# Substitutions in an antibody against a Vibrio carrier domain

The target, from a Vibrio carrier domain-containing protein: MNIEQFIIDKLCIDKSEINERKLTRFFDEIDSFAFIDLIAQVENQFNIFVDLMDITFDQKASVNEVIEWFTQYAEN

The starting antibody Fv: VH: EVKLVESGGGLVQPGGSLRLACATSGFTFSDYYMSWVRQPPGKALEWLGFIRNKANSYTTEYSASVKGRFTISRDNSQSSLYLQMNTLRAEDSATYYCARVGDGYSFYFDYWGQGTLVTVSA VL: DIVMTQSPSSLAVSAGEKVTMNCKSSQSLYFAPLNKNLLAWYQQKPGQSPKLLIYWASTRASGVPDRFTGSGSGTDFALTISSVQAEDLAVYYCKQDVRGITFGGGTKLEIK

The two are predicted to dock like this:
Amino acid sequence: MNIEQFIIDKLCIDKSEINERKLTRFFDEIDSFAFIDLIAQVENQFNIFVDLMDITFDQKASVNEVIEWFTQYAEN
Amino acid sequence: EVKLVESGGGLVQPGGSLRLACATSGFTFSDYYMSWVRQPPGKALEWLGFIRNKANSYTTEYSASVKGRFTISRDNSQSSLYLQMNTLRAEDSATYYCARVGDGYSFYFDYWGQGTLVTVSA
Amino acid sequence: DIVMTQSPSSLAVSAGEKVTMNCKSSQSLYFAPLNKNLLAWYQQKPGQSPKLLIYWASTRASGVPDRFTGSGSGTDFALTISSVQAEDLAVYYCKQDVRGITFGGGTKLEIK
Repeated sequence: MNIEQFIIDKLCIDKSEINERKLTRFFDEIDSFAFIDLIAQVENQFNIFVDLMDITFDQKASVNEVIEWFTQYAEN
Repeated sequence: EVKLVESGGGLVQPGGSLRLACATSGFTFSDYYMSWVRQPPGKALEWLGFIRNKANSYTTEYSASVKGRFTISRDNSQSSLYLQMNTLRAEDSATYYCARVGDGYSFYFDYWGQGTLVTVSA
Repeated sequence: DIVMTQSPSSLAVSAGEKVTMNCKSSQSLYFAPLNKNLLAWYQQKPGQSPKLLIYWASTRASGVPDRFTGSGSGTDFALTISSVQAEDLAVYYCKQDVRGITFGGGTKLEIK
């Protein structure tokens, strides 16, 4: 399972709604504790460390922008 | 005026159970996350868990130290928060506080109750 | 897990003096989505419950006097009381909420 599919699964996004949900703001539907928990799950699943100082998006980021950030981060 | 009042503390034997309550008033209870924090006598504060608001379906999170033994719940019709503590150990002896979370982006505790003492001793 | 270390463990000062106490975290507390350091300070007077003083490292909670100032970023934070008053006798705790929720061990402030 690649990192994008893993994140989509953890966000519980219905398959029929993926494209629409990717355009919504990420932090409108998830709090900081849930976001950090997602980071911990990604770290564990893909055996990486996420330095929060490397995050380049803010509270206005779309779901798609967050997913893309994780995808690029894990490939580096 | 925001008020939080804990009750239900007392003396209990190891392996026992106890249910704490936190009666709230002065705010729209269902709009807020609520948390439990404890403090052993003469020691530092320890976060135990929180329960989310209505918009986040009242889901819960727990610290590793109590996960599986403690359960947080709320009764929004009574504006009350609860902590069910099972399989109590001596190290669970503490003053237990309920607290309100200030906003949903980060987790600072803007109002606290007076605390209720739990003593676990053989 | 993020370890929170407070120093000194205790201190005593005269009323009117300036006090600075420190809180150090084992990892950065900066949370880029909020552009904030997720560090709070709590005051606990003898026999009382904790009271929120500062959140987001430097934002004063409602009703907290101007003499209380939070500062710092990343891993190093400080609480400064510019002119200590008798009612400031308390233990002061820092707390992070970047990864889990963890309090420091506290700094006990006494007034001579």

Heavy-chain residues carry the prefix H:, light-chain residues L:, and target residues none. Numbering is sequential along each chain.

The site combines helical residues, including F27, S32, F33, F35, I36 and M53, with loop residues such as D31, I55, F57 and Q59. The heavy chain gathers around D31, S32 and F33, while CDR-L1 lies across a largely hydrophobic surface nearby. All structures and binding effects here are computed rather than measured, and may be mistaken. Each round is compared with the parent, the best design so far.

## Round 1: L:P33F

Q: Would L:P33F be expected to raise or lower binding relative to the parent?

A: Lower it, most likely. This CDR-L1 proline rests against F27, I55, F57 and D58 and shares a backbone hydrogen bond with Q59. Phenylalanine keeps that bond and reaches F35, but loses I55 and F57, while L:Y30 leaves M53. The larger ring probably fits this surface less well.

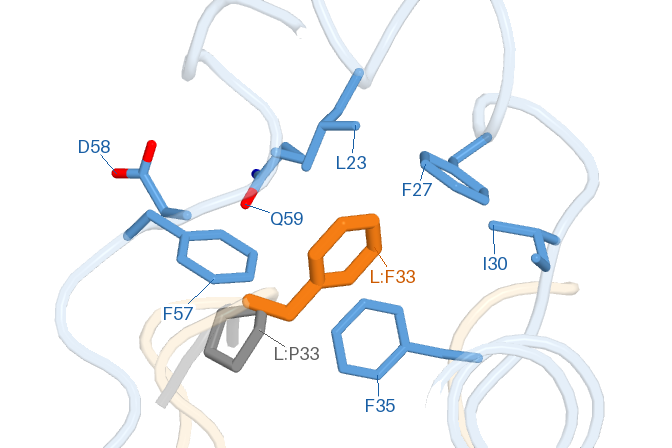
L:P33F near F27, F35, F57 and Q59, with the old side chain gray, the new one orange and target residues blue. Only one of the repeated predictions is pictured each time, with dashes for its possible hydrogen bonds; the discussion ignores those that don't recur across predictions.

## Round 2: H:Y33R

Q: Does H:Y33R reduce affinity for the target?

A: Yes, predicted affinity decreases. The CDR-H1 tyrosine both hydrogen-bonds to D31 and lies against it, whereas arginine offers only a salt bridge. H:R52 already pairs with D31, so another positive charge may not repay the lost packing.

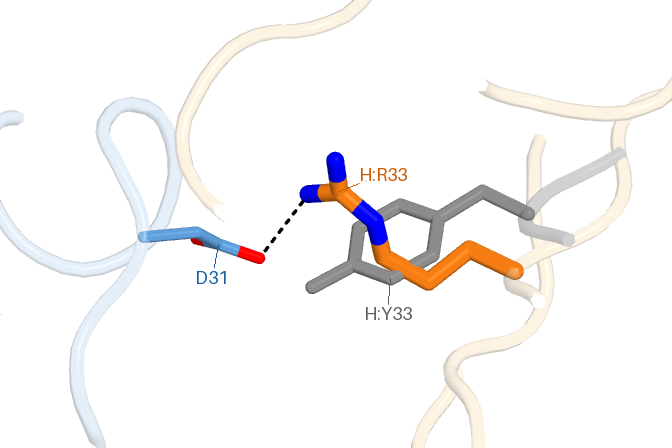
H:Y33R beside D31.

## Round 3: L:P33I

Q: Is the L:P33I variant worse at binding than the parent?

A: No, they are predicted to be comparable. Isoleucine keeps proline's contacts, including I55, F57 and the backbone bond, and adds packing against F35 and Q59. An aliphatic side chain seems acceptable here, but the extra contacts bring no clear gain, so proline stays.

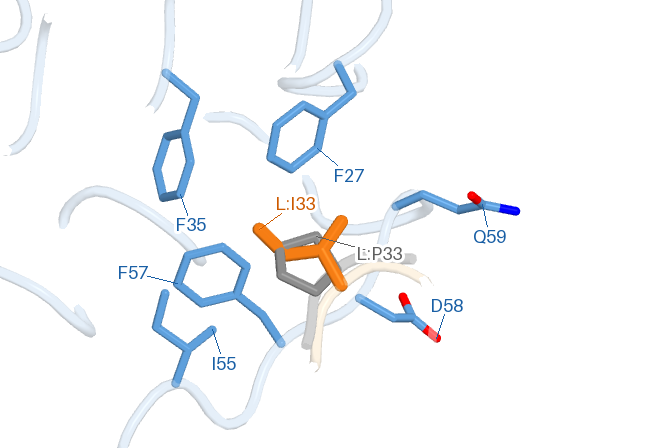
L:P33I among F27, F35, I55, F57, D58 and Q59.

## Round 4: H:Y105E

Q: Should we expect H:Y105E to raise or lower binding?

A: Raise it, most likely. Tyrosine and glutamate at this CDR-H3 position make the same backbone hydrogen bond to S32. The only new feature is that H:E61 sits near the like-charged D37, which should not help. The contacts leave the gain unexplained, but H:Y105E joins the parent.

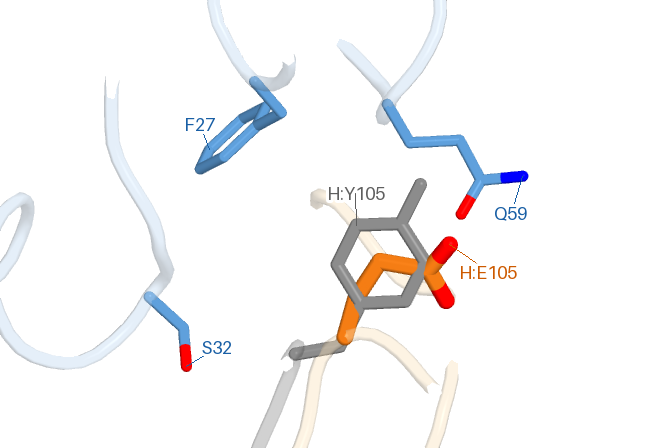
H:Y105E with F27, S32 and Q59.

## Round 5: H:F107Y

Q: Does H:F107Y weaken affinity?

A: No, computed affinity increases. The CDR-H3 phenylalanine lies against D31 and F33. Tyrosine lies against S32 and F33 and also hydrogen-bonds to their backbone. Its hydroxyl plausibly satisfies polar main-chain groups while the ring preserves hydrophobic contact. The substitution is carried forward.

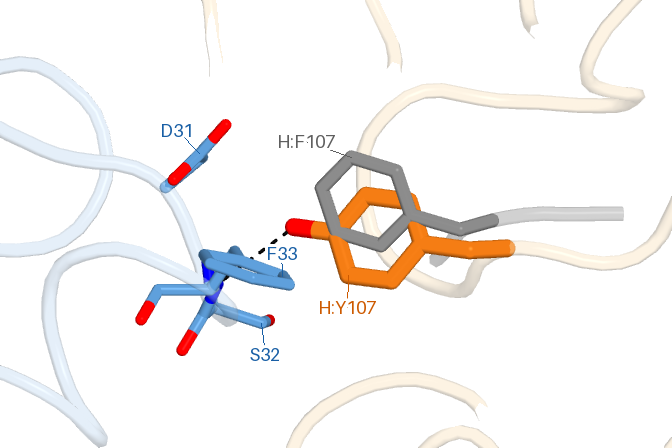
H:F107Y beside D31, S32 and F33.

## Round 6: H:G104V

Q: Does the H:G104V variant bind less well than the parent?

A: No, their modelled binding is about the same. Glycine and valine in this part of CDR-H3 both merely graze D31. The added bulk apparently finds nothing to fill, and glycine remains.

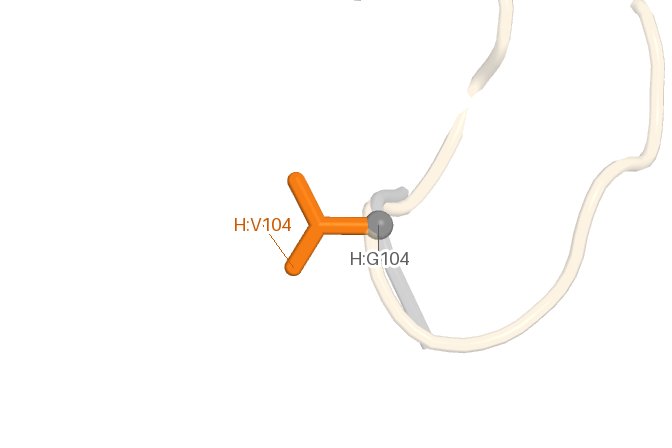
H:G104V, with no target residue close enough to draw.

## Round 7: L:A32I

Q: Which way would L:A32I be expected to move binding?

A: Upward, most likely. Alanine in CDR-L1 contacts I55, and isoleucine reaches both I55 and M53. The larger branched side chain probably buries more of this hydrophobic patch. The variant becomes the parent.

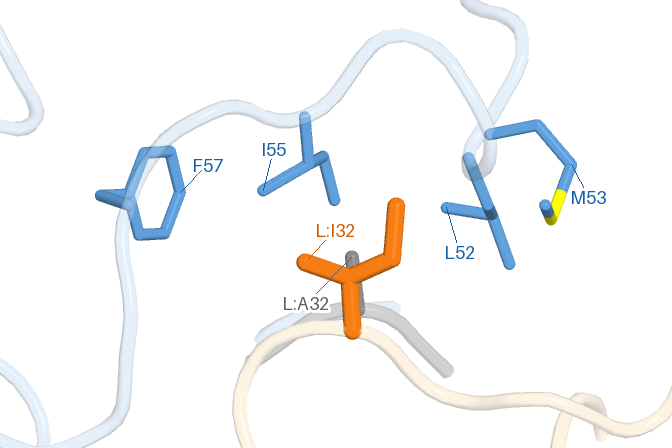
L:A32I near L52, M53, I55 and F57.

## Round 8: L:I32S

Q: Does L:I32S cost the antibody affinity?

A: Yes, predicted affinity falls sharply. Serine trades the packing on M53 and I55 for a hydrogen bond to the I55 backbone, and L:L34 leaves Q59. Contacts appear elsewhere, including L:S28 with M53 and a salt bridge from L:R99 to E43, but they do not compensate. Together with round 7, this suggests that hydrophobic bulk matters at L:32.

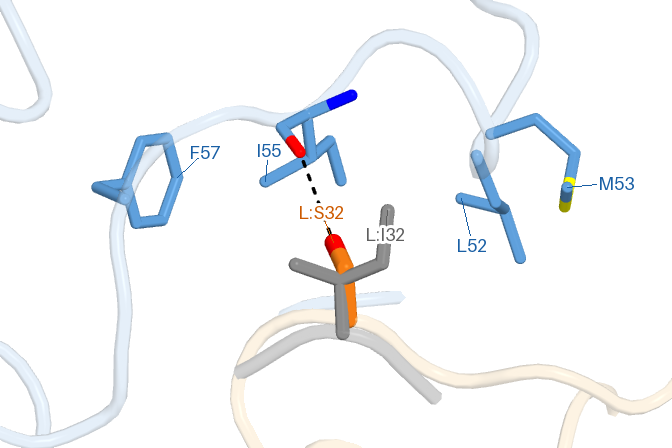
L:I32S near L52, M53, I55 and F57.

## Round 9: H:F50L

Q: Is the H:F50L variant a poorer binder than the parent?

A: Yes, it is predicted to be much poorer. Phenylalanine and leucine at this CDR-H2 position both touch the target's F33, so contact alone does not explain the drop. A broad, flat ring may fit against F33 in a way that leucine cannot.

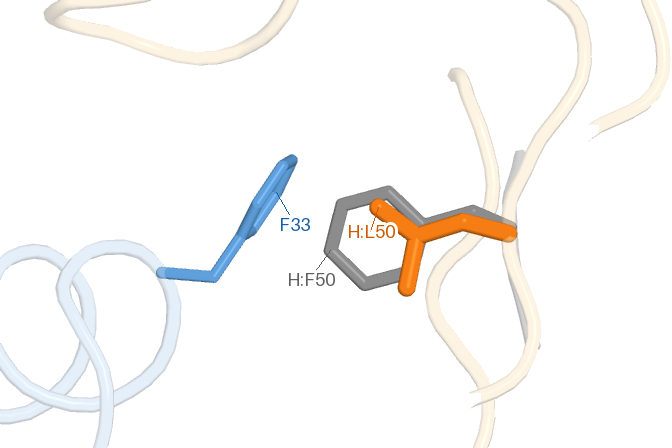
H:F50L beside F33.

## Round 10: L:T59K

Q: Would L:T59K be expected to strengthen or weaken binding?

A: Neither; it would likely leave binding unchanged. This CDR-L2 position has no lasting contact with the target as threonine or lysine. Although the target is acidic, a positive charge without a partner seems to add little. Threonine stays.

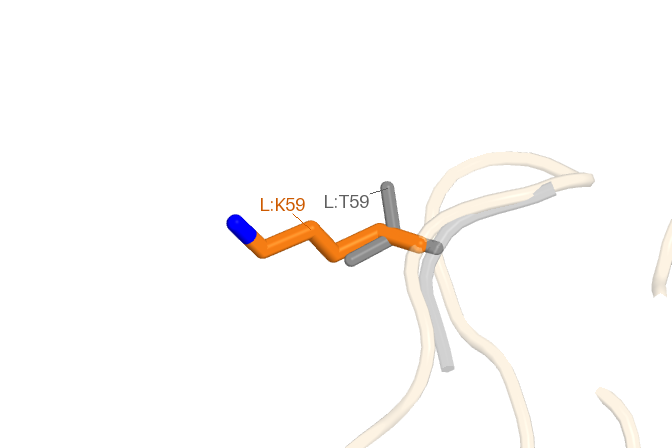
L:T59K, with no target residue within drawing range.

## Round 11: L:L34H

Q: Does L:L34H reduce affinity?

A: No, computed affinity holds steady. Leucine in CDR-L1 rests on Q59, while histidine only brushes F27, S32 and Q59. Meanwhile, H:Y107 exchanges packing on S32 for a hydrogen bond to it. These changes may be minor or may offset each other, and the parent keeps leucine.

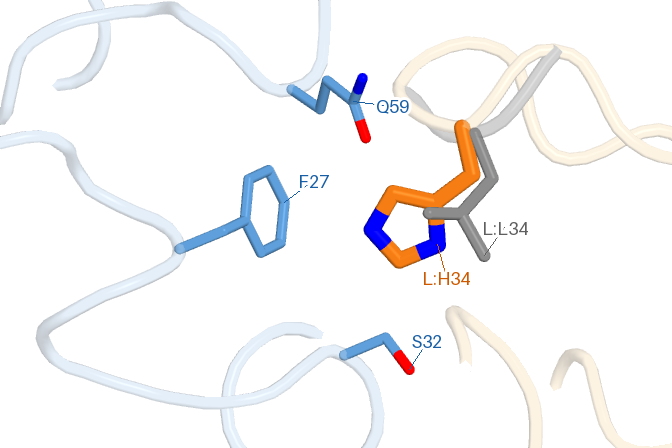
L:L34H near F27, S32 and Q59.

## Round 12: L:P33Q

Q: Is the L:P33Q variant worse at binding than the parent?

A: Yes, far worse in the prediction. In the current parent, proline contacts F27 and I55 and keeps its backbone bond with Q59. Glutamine contacts F27 and F35 but loses I55 and that bond, and L:I32 comes off M53. New contacts from L:F31 to I36 and L:R99 to E43 do not make up the difference. A flexible polar side chain probably suits this hydrophobic surface poorly.

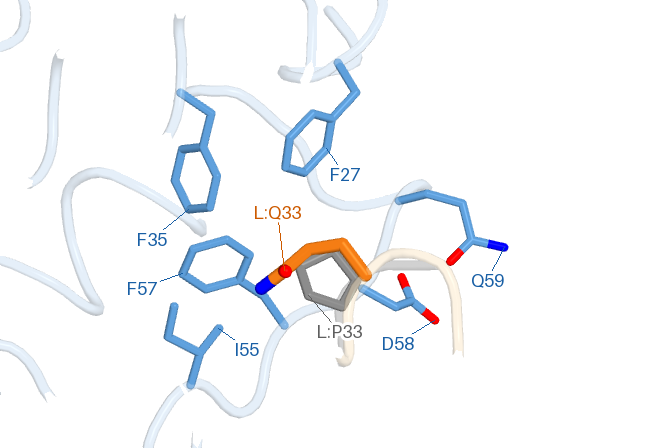
L:P33Q among F27, F35, I55, F57 and Q59.

## Round 13: H:Y107W

Q: Would we expect H:Y107W to raise or lower binding?

A: Lower it, most likely. Tryptophan lies against D31, S32 and F33 but lacks tyrosine's hydrogen bonds to the S32 and F33 backbone. As with the original phenylalanine, aromatic packing alone seems to be worth less than packing with a well-placed hydroxyl.

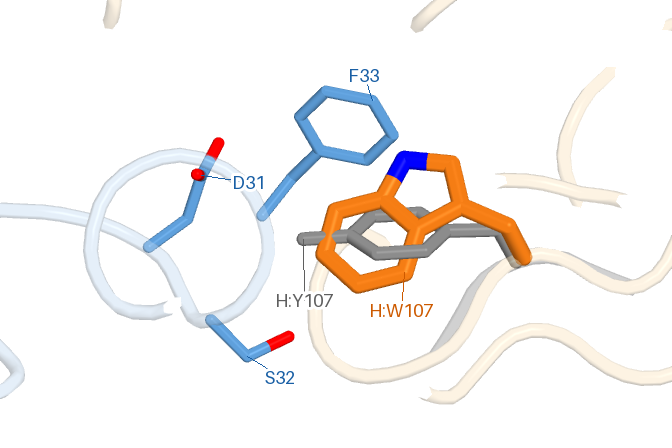
H:Y107W beside D31, S32 and F33.

## Round 14: H:Y107T

Q: Does H:Y107T lower affinity?

A: Yes, modelled affinity drops steeply. Threonine loses tyrosine's packing and hydrogen bonds at S32 and F33 and only skims I36. The light chain gains contacts with I36, E43 and V50, without rescuing the variant. Threonine has a hydroxyl too, but presumably lacks the reach to place it and the ring to cover F33.

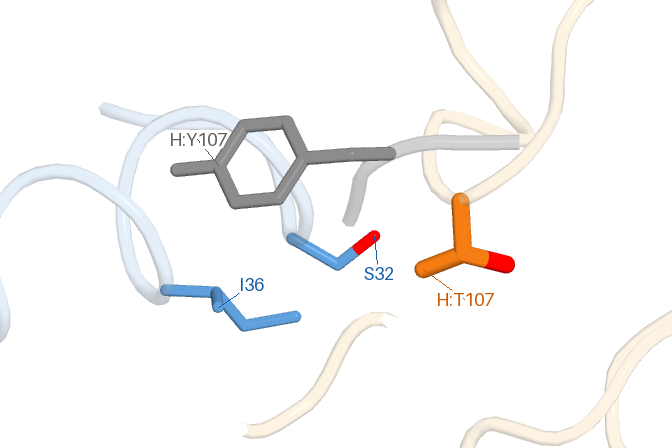
H:Y107T near S32 and I36, with the old binder laid onto the new pose.

## Round 15: L:P33H

Q: Does the L:P33H variant bind worse than the parent?

A: Yes, it is predicted to bind far worse. Histidine keeps F27 and the Q59 backbone bond and adds F35 and D58, but loses I55. L:F31 also shifts from F35 to I36. The backbone bond is apparently not enough: phenylalanine, glutamine and histidine all lose I55 and fare worse, while isoleucine keeps it and holds level.

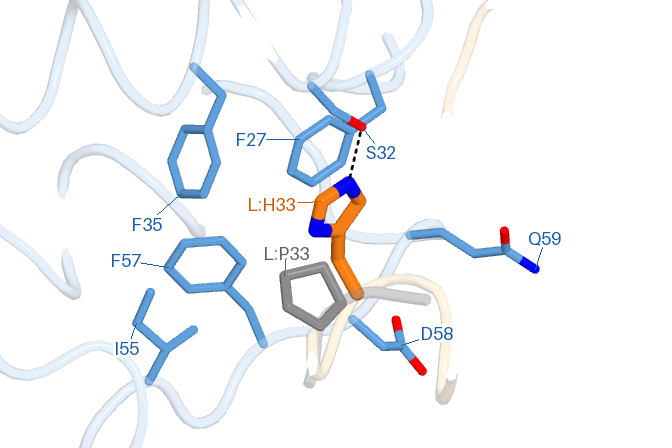
L:P33H among F27, F35, I55, D58 and Q59.

## The resulting design

The best design is H:Y105E/H:F107Y/L:A32I, predicted to bind far better than the start, with a confidently modelled interface.

Its sequence: VH: EVKLVESGGGLVQPGGSLRLACATSGFTFSDYYMSWVRQPPGKALEWLGFIRNKANSYTTEYSASVKGRFTISRDNSQSSLYLQMNTLRAEDSATYYCARVGDGESYYFDYWGQGTLVTVSA VL: DIVMTQSPSSLAVSAGEKVTMNCKSSQSLYFIPLNKNLLAWYQQKPGQSPKLLIYWASTRASGVPDRFTGSGSGTDFALTISSVQAEDLAVYYCKQDVRGITFGGGTKLEIK

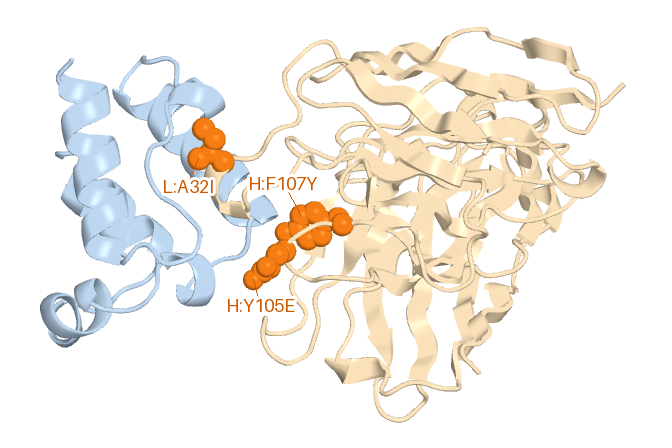
The whole final complex, with the target pale blue, the binder pale orange and the side chains that differ from the start as orange spheres.

## What this target wants

Around D31, S32 and F33, the predictions favor specific aromatics: tyrosine at H:107 for packing and backbone hydrogen bonds, phenylalanine at H:50 against F33, and tyrosine at H:33 beside the salt bridge from H:R52 to D31. They also prefer glutamate to tyrosine at H:105, for unclear reasons.

Around F27, M53 and I55, they favor aliphatic side chains: isoleucine at L:32, and proline or isoleucine at L:33, keeping the I55 contact and the backbone bond to Q59. The substitutions tried at H:104, L:34 and L:59 make little predicted difference.

The predictions argue against serine at L:32, aromatic or polar residues at L:33, arginine at H:33, leucine at H:50, and tryptophan or threonine at H:107. New hydrogen bonds and salt bridges do not appear to repay the loss of well-fitted packing.